A Nanobody Against the C Domain of Phosphoribosylglycinamide Synthetase

The target is the phosphoribosylglycinamide synthetase C domain-containing protein from Scardovia wiggsiae; the chain used here may be only one domain of it. The enzyme family works in purine biosynthesis. Every structure and every outcome below is computed, not measured, and any of the predicted binding effects could be mistaken.

Target sequence: MTLGVVVASEGYPLAYEKGVELPEKTSGDIITYYAGAKFAENGKALLSNGGRVYMLVTTADTVKAAQDKIYAQIAQQNTDGLFYRTDIGSKAL

The binder is a nanobody, a single antibody domain that reaches its target mainly through three loops, CDR1, CDR2 and CDR3. Residues are numbered sequentially along each chain, not by an antibody scheme.

Starting binder: DVQLQESGGGLVQAGGSLRLSCAASGSTDSFRIRGWWRQAPGKEREFVARIFIYGSIELADSVKGRFTISIDSAENTLALQMNRLKPEDTAVYYCFALYRRKYWGQGTQVTVSS

Predicted starting complex, target first:
């Protein structure tokens, strides 16, 4: 079972801030697919640069286990200024 | 919008027990995670315990066997039962919920004296 959770700028699709620092610490078998993101001037940090910022994708035995895995990672990351949308089945890879 | 309010913190001697509670304003039906984090002075906030929307529970290794996390469905409150407390458990304890964003409580102080 493959699940994707879209991470978006808070306020999207209406007004939202760009330049929110993105978490870079990805662990385990969760893959980050960046969309509306850019490198900061120092070249080391990623910043939000769009409404849909990135997607977290994982595989597990069940949808419930995949959801728990993704949200556990989100809980450990700094996601200030972001919010999360679930795209079950439609974003499978 | 969701607001979280902790209660039950205080001063306790080593070996003692405390029970923390967290009330939520607003709907809780869609929370993906509810849990507890703690932060000692000068340290990073650290994970303590969480319960997932479908009932799975995870505890930090440092509290396994001593702490129990639960949800009181009648009161719709999150609880943390803390037994055999040690001085290293001294921290501000934060209630945490995750849905479309993260929600944090204001924190409740737990102090464990030796």

In the starting model, the nanobody sits against a target helix and the neighboring strand. CDR3 contributes most. Its L98 nestles among target residues Y71, I74, A75 and Y84, F96 rests on A75, and K102 hydrogen bonds to the backbone of I74, A75 and Q77. R101 forms a salt bridge with E10, and the backbones of R100 and Y84 hydrogen bond to each other. From CDR1, R32 and I33 both lie against Y71. From CDR2, R50 touches A72, F52 covers D68 and A72, and Y54 contacts K64 and hydrogen bonds to Q67. Framework residue W37 also meets A75. Each candidate below changes the current lead, which at first is this design.

The first candidate carries F52I, Y54V and L98I. The swaps trim two aromatic side chains in CDR2 and reshape the leucine that sits among Y71, I74, A75 and Y84. Introducing the three together is predicted to decrease affinity for the target by a large margin, so the lead stays as it was. The model finds no dependable placement for this binder, so its new contacts cannot be read. Valine cannot make the hydrogen bond that Y54 made to Q67, which may contribute, but the three swaps are not separated.

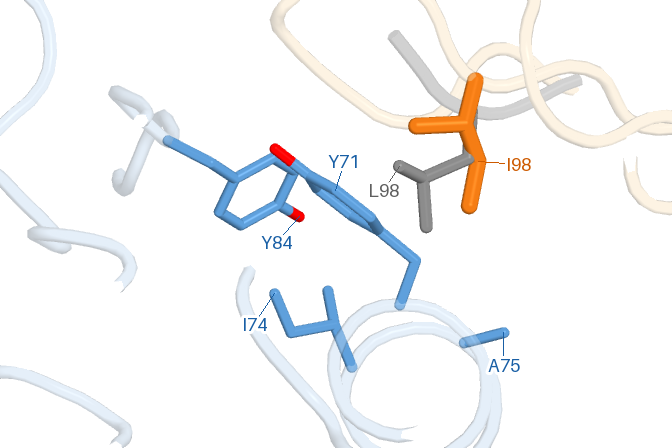
L98I laid onto the earlier design's pose, with target residues Y71, I74, A75 and Y84 in blue, the old side chain in gray and the new one in orange. In every panel, a dashed line is a polar contact in that particular model; the text counts only contacts that most of the models share.

The next candidate carries one swap, Y99R, in CDR3. Y99 has only a glancing contact with the target's Y84. If the binder is edited by Y99R, it is predicted to bind about as strongly as before, and the swap is not carried forward. R99 grazes Y84 and T86. A side chain that makes so little contact probably has little to lose.

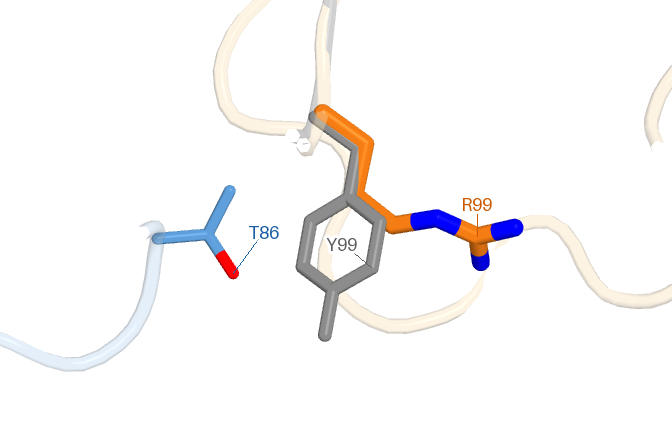
Y99R beside target residue T86.

Another candidate combines R32Q, L98M and Y99E. R32 lies against Y71, L98 fills its nonpolar site, and Y99 grazes Y84. The predicted effect of the trio on target engagement is roughly nil, and the lead is kept. Q32 stays on Y71 and adds a hydrogen bond to Q67, while E99 makes only light contact with Y71 and Y84. M98 keeps all four of leucine's neighbors, plausibly because methionine is also nonpolar and similar in size. Elsewhere, K102 gains a hydrogen bond to T79 and loses the one to the backbone of A75.

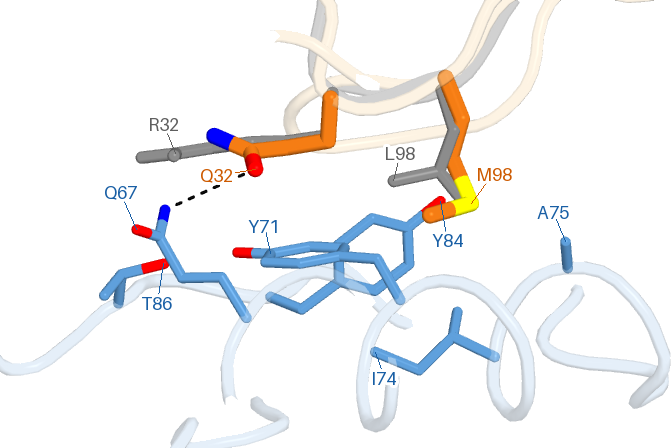
R32Q and L98M, with target residues Q67, Y71, I74, A75, Y84 and T86.

Next come F52P, Y54V and L98W, again at the CDR2 residues that touch D68, A72, K64 and Q67 and at the leucine in CDR3. In comparison to the current lead, this candidate shows a large predicted loss of affinity, and none of it is kept. No trustworthy pose emerges. Tryptophan is much bulkier than leucine and may not fit the same space, though the proline or the valine could equally be at fault.

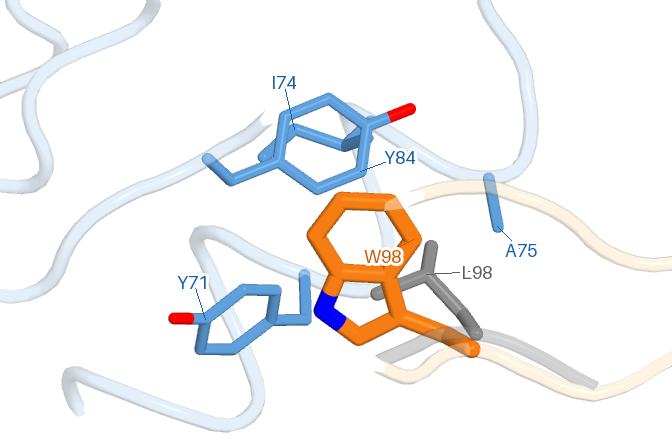
L98W laid onto the earlier design's pose, near target residues Y71, I74, A75 and Y84.

The following candidate has the single swap R32D in CDR1, where R32 lies against Y71. The predicted consequence for complex formation is a gain, and R32D is carried forward in the new lead. D32 still touches Y71 and now hydrogen bonds to Y84, and the backbone of R100 gains a further hydrogen bond to Y84. There are costs: Y54 loses its hydrogen bond to Q67, and L98 its contact with A75. The likely benefit is that a short, acidic side chain can touch Y71 and bond to Y84 at once.

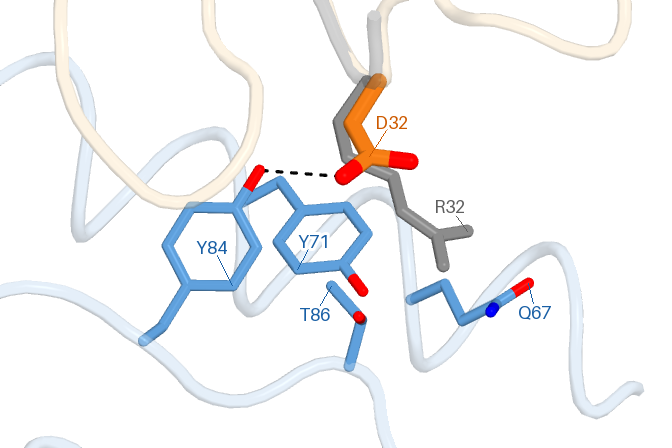
R32D, with target residues Q67, Y71, Y84 and T86.

On this lead, a candidate combines I33L, Y99W and R100G. I33 sits on Y71, Y99 lightly touches Y84 and T86, and the side chain of R100 lies against F83. Introducing these swaps is predicted to leave affinity about unchanged, so the lead stands. L33 reaches both Y71 and A75, and W99 settles on T86. G100 gives up F83 but keeps its hydrogen bonds to Y84, as expected when those bonds come from the backbone.

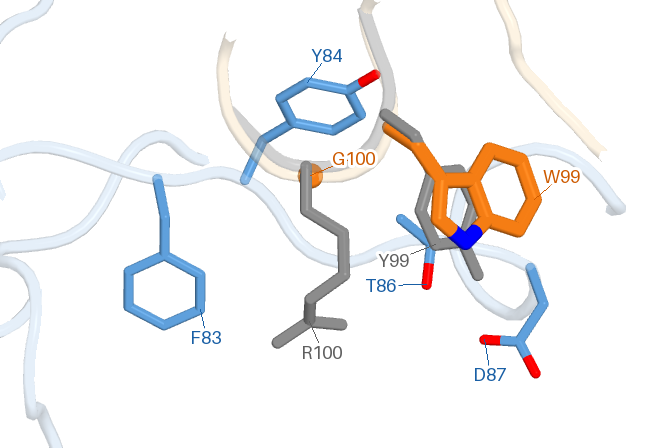
Y99W and R100G, with target residues F83, Y84, T86 and D87.

Then come D32M, F52K and K102G. They replace the aspartate that contacts Y71 and Y84, the phenylalanine over D68 and A72, and the lysine that bonds to the backbone of I74, A75 and Q77. If the lead is edited this way, it is predicted to bind far less strongly, and the swaps are dropped. The complex has no reliable modelled arrangement. Glycine has no side chain with which to replace the lysine's hydrogen bonds, one possible reason among three swaps.

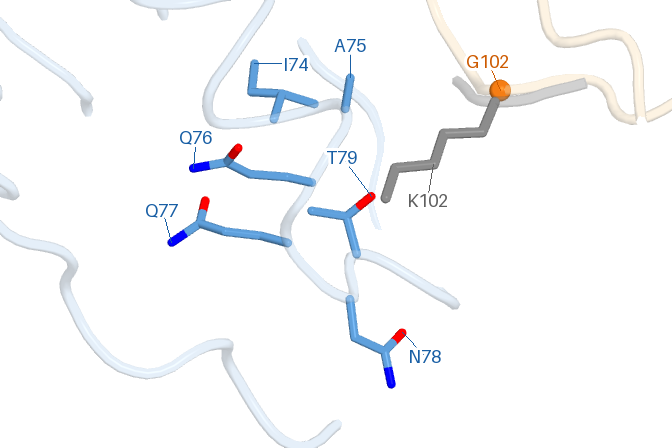
K102G laid onto the earlier design's pose, near target residues I74, A75, Q76, Q77, N78 and T79.

The next candidate carries I53R, Y99W and R101H. I53, in CDR2, has no steady contact with the target, Y99 brushes Y84 and T86, and R101 holds its salt bridge with E10. The predicted effect on target engagement is an improvement over the current lead, and all three swaps are carried forward. R53 still has no steady contact, W99 lies on T86, and H101 hydrogen bonds to E10 while also resting on E10 and F83. K102 gains a hydrogen bond to T79. The added contacts at 99 and 101 are plausible contributors, but the gain belongs to the set.

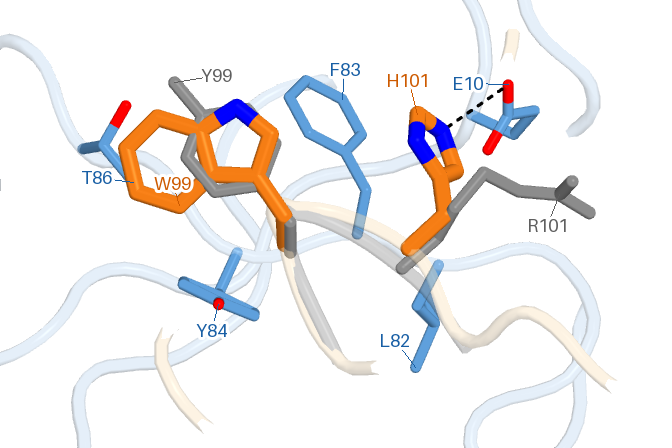
Y99W and R101H, with target residues E10, L82, F83, Y84 and T86.

From this lead, a candidate takes D32Y, I33L and W99D, altering the aspartate on Y71 and Y84, the isoleucine on Y71 and the tryptophan on T86. In comparison to the current lead, it shows a predicted loss of affinity, and the lead is unchanged. Y32 touches Q67 and Y71 but has no hydrogen bond to Y84. L33 stays on Y71, and D99 only skims Y71 and Y84. L98 regains A75 and R100 reaches F83, but hydrogen bonds from S56 to D68, from the R100 backbone to Y84 and from K102 to the backbone of A75 disappear. The lost hydrogen bonds fit the result, without showing which swap is responsible.

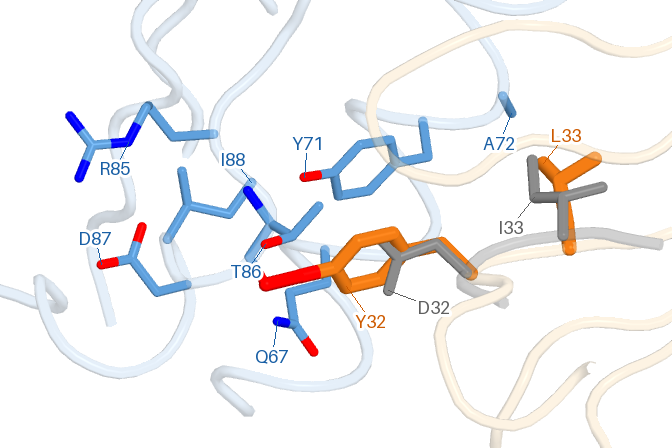
D32Y and I33L, with target residues Q67, Y71, A72, R85, T86, D87 and I88.

D32W then tests that CDR1 position alone, where D32 contacts Y71 and hydrogen bonds to Y84. The predicted consequence for complex formation is a loss, and D32 is retained. W32 lies on Q67 and Y71, the same pair Y32 touched. The hydrogen bond to Y84 goes, as do those from S56 to D68 and from the R100 backbone to Y84, and W99 leaves T86. L98 regains A75. A large aromatic side chain evidently finds contacts here, but probably cannot make up for the lost polar ones.

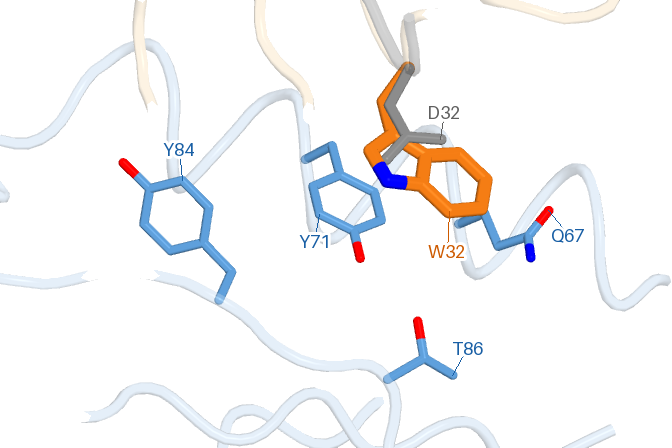
D32W, with target residues Q67, Y71, Y84 and T86.

Another candidate has F52I, Y54R and L98R. F52 covers D68 and A72, Y54 rests on K64, and L98 sits among Y71, I74 and Y84. Introducing this trio is predicted to decrease affinity greatly, and the lead remains. The model cannot place the complex with confidence. R98 would put a charge in a largely nonpolar site, and R54 would put positive charge near positive K64. Either could hurt, but neither is tested alone.

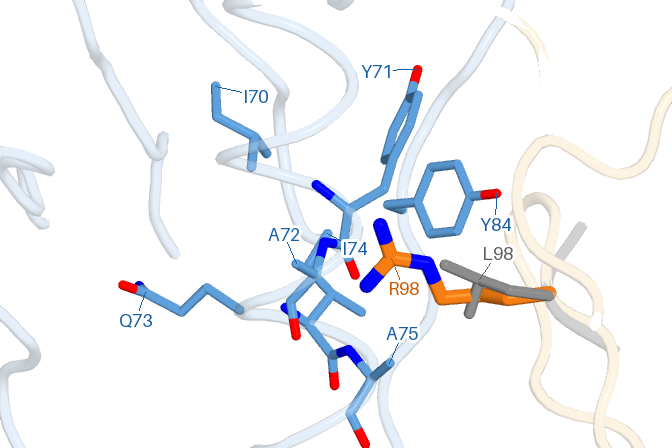
L98R laid onto the earlier design's pose, near target residues I70, Y71, A72, Q73, I74, A75 and Y84.

H101R comes next, alone, replacing the histidine that hydrogen bonds to E10 and touches F83. If the lead is edited by H101R, it is predicted to bind about as strongly, and H101 stays. R101 restores a salt bridge with E10 but leaves F83. R100 takes up contact with F83, while K102 loses I74 and its hydrogen bond to T79. Both side chains can engage acidic E10, which may be why they come out level.

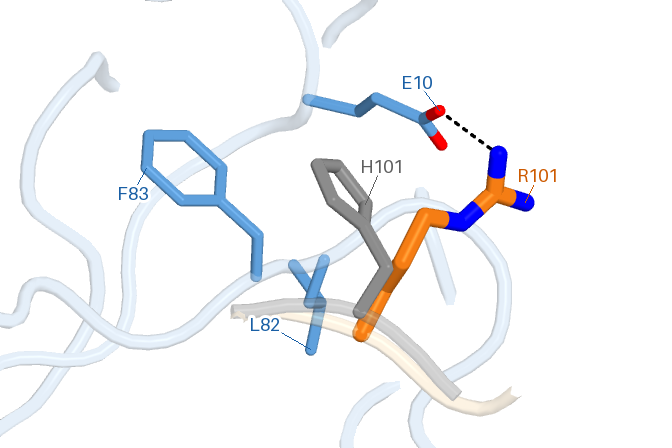
H101R, with target residues E10, L82 and F83.

The next candidate combines I33N, F96L and L98P, at three nonpolar residues: I33 on Y71, F96 on A75, and L98 on Y71, I74 and Y84. The predicted effect on target engagement is a severe reduction, and nothing is carried forward. No dependable pose remains to show new contacts. Polar asparagine is a poor replacement for isoleucine's nonpolar surface, though the swaps cannot be judged separately.

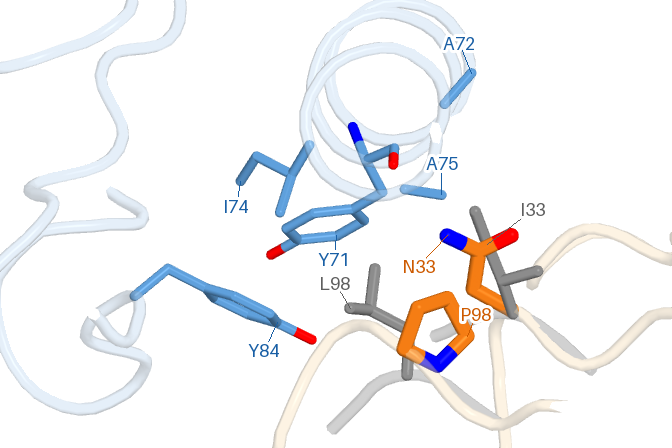
I33N and L98P laid onto the earlier design's pose, near target residues Y71, A72, I74, A75 and Y84.

I33R, F52G and F96I follow, affecting the contacts with Y71, with D68 and A72, and with A75. In comparison to the current lead, this candidate shows a large predicted loss of affinity, and the lead holds. Its placement is again unresolved. Glycine removes the whole aromatic side chain at 52, and arginine brings charge to 33; either may matter.

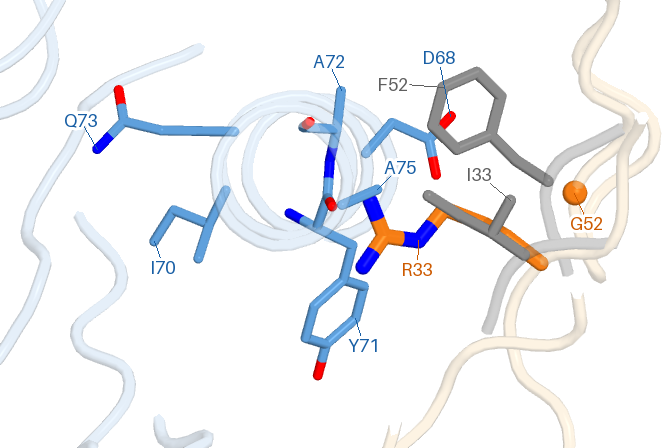
I33R and F52G laid onto the earlier design's pose, near target residues D68, I70, Y71, A72, Q73 and A75.

L98Y is a single swap at the leucine that touches Y71, I74 and Y84. The predicted consequence for complex formation is a large loss, and L98 is kept. The model offers no settled pose, but here the effect belongs to one swap. Tyrosine is bigger than leucine and carries a polar hydroxyl, so it probably suits this snug, mostly nonpolar site badly.

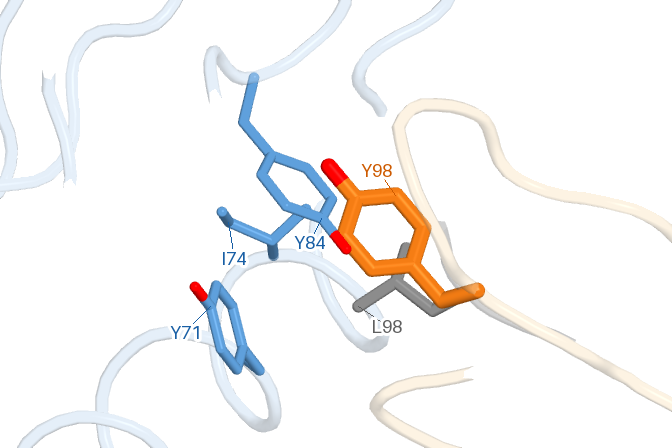
L98Y laid onto the earlier design's pose, near target residues Y71, I74 and Y84.

W99D, also alone, replaces the tryptophan that lies on T86. Introducing it is predicted to leave affinity about the same, and W99 stays in the lead. D99 makes only slight contact with Y84. The contact with T86 therefore seems to add little by itself.

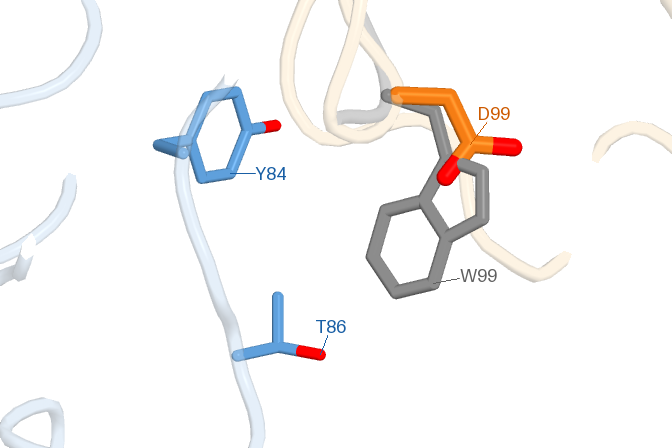
W99D, with target residues Y84 and T86.

The last candidate carries I33V, F52Y and S56P. I33 touches Y71, F52 covers D68 and A72, and S56 hydrogen bonds to D68. If the lead is edited this way, it is predicted to bind far less strongly, and the swaps are rejected. No reliable pose is available. Proline lacks the serine hydroxyl, so the side-chain hydrogen bond to D68 cannot persist, but the other two swaps may share the blame.

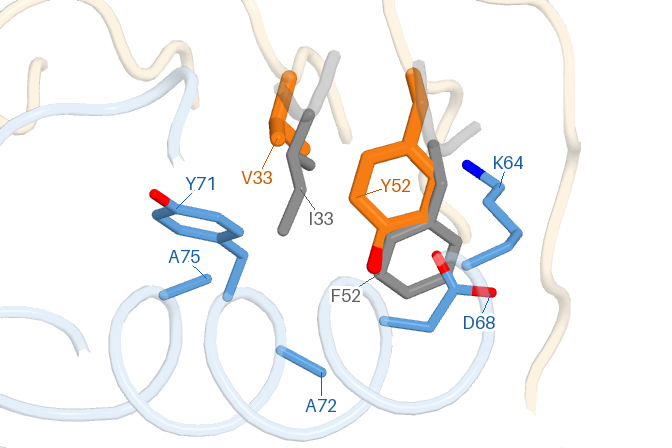
I33V and F52Y, with target residues K64, D68, Y71, A72 and A75.

The overall best design is therefore the lead carrying R32D, I53R, Y99W and R101H. It is predicted to be far better than the starting binder, with moderate confidence in its modelled interface.

Final binder: DVQLQESGGGLVQAGGSLRLSCAASGSTDSFDIRGWWRQAPGKEREFVARIFRYGSIELADSVKGRFTISIDSAENTLALQMNRLKPEDTAVYYCFALWRHKYWGQGTQVTVSS

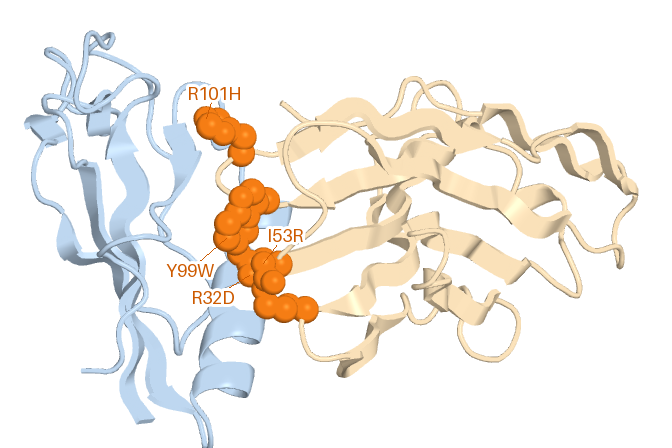
The whole final complex, with the target in pale blue, the binder in pale orange and the side chains that differ from the start as orange spheres.

Taken together, the predictions favor a binder that sets a compact nonpolar core against Y71, I74, A75 and Y84 and surrounds it with well-placed polar contacts. Position 98 anchors that core. Leucine suits it, methionine is tolerated in one combination, and tyrosine alone is strongly disfavored. Isoleucine, tryptophan, arginine and proline appear only in combinations that fare badly.

Position 32 favors a small acidic residue that touches Y71 and hydrogen bonds to Y84; tryptophan is worse there, and tyrosine is worse in company. At 33, isoleucine works and leucine seems acceptable in one combination. Keeping F52 against D68 and A72, F96 on A75, and K102 at the backbone of I74, A75 and Q77 is prudent, since every candidate that changes them fares far worse, though always with other swaps present.

Position 101 needs a side chain that can engage E10, and histidine and arginine look equivalent. Position 99 is permissive. What to avoid is bulk or charge at 98 and large aromatics at 32, along with any assumption that more contact at the rim means stronger predicted binding.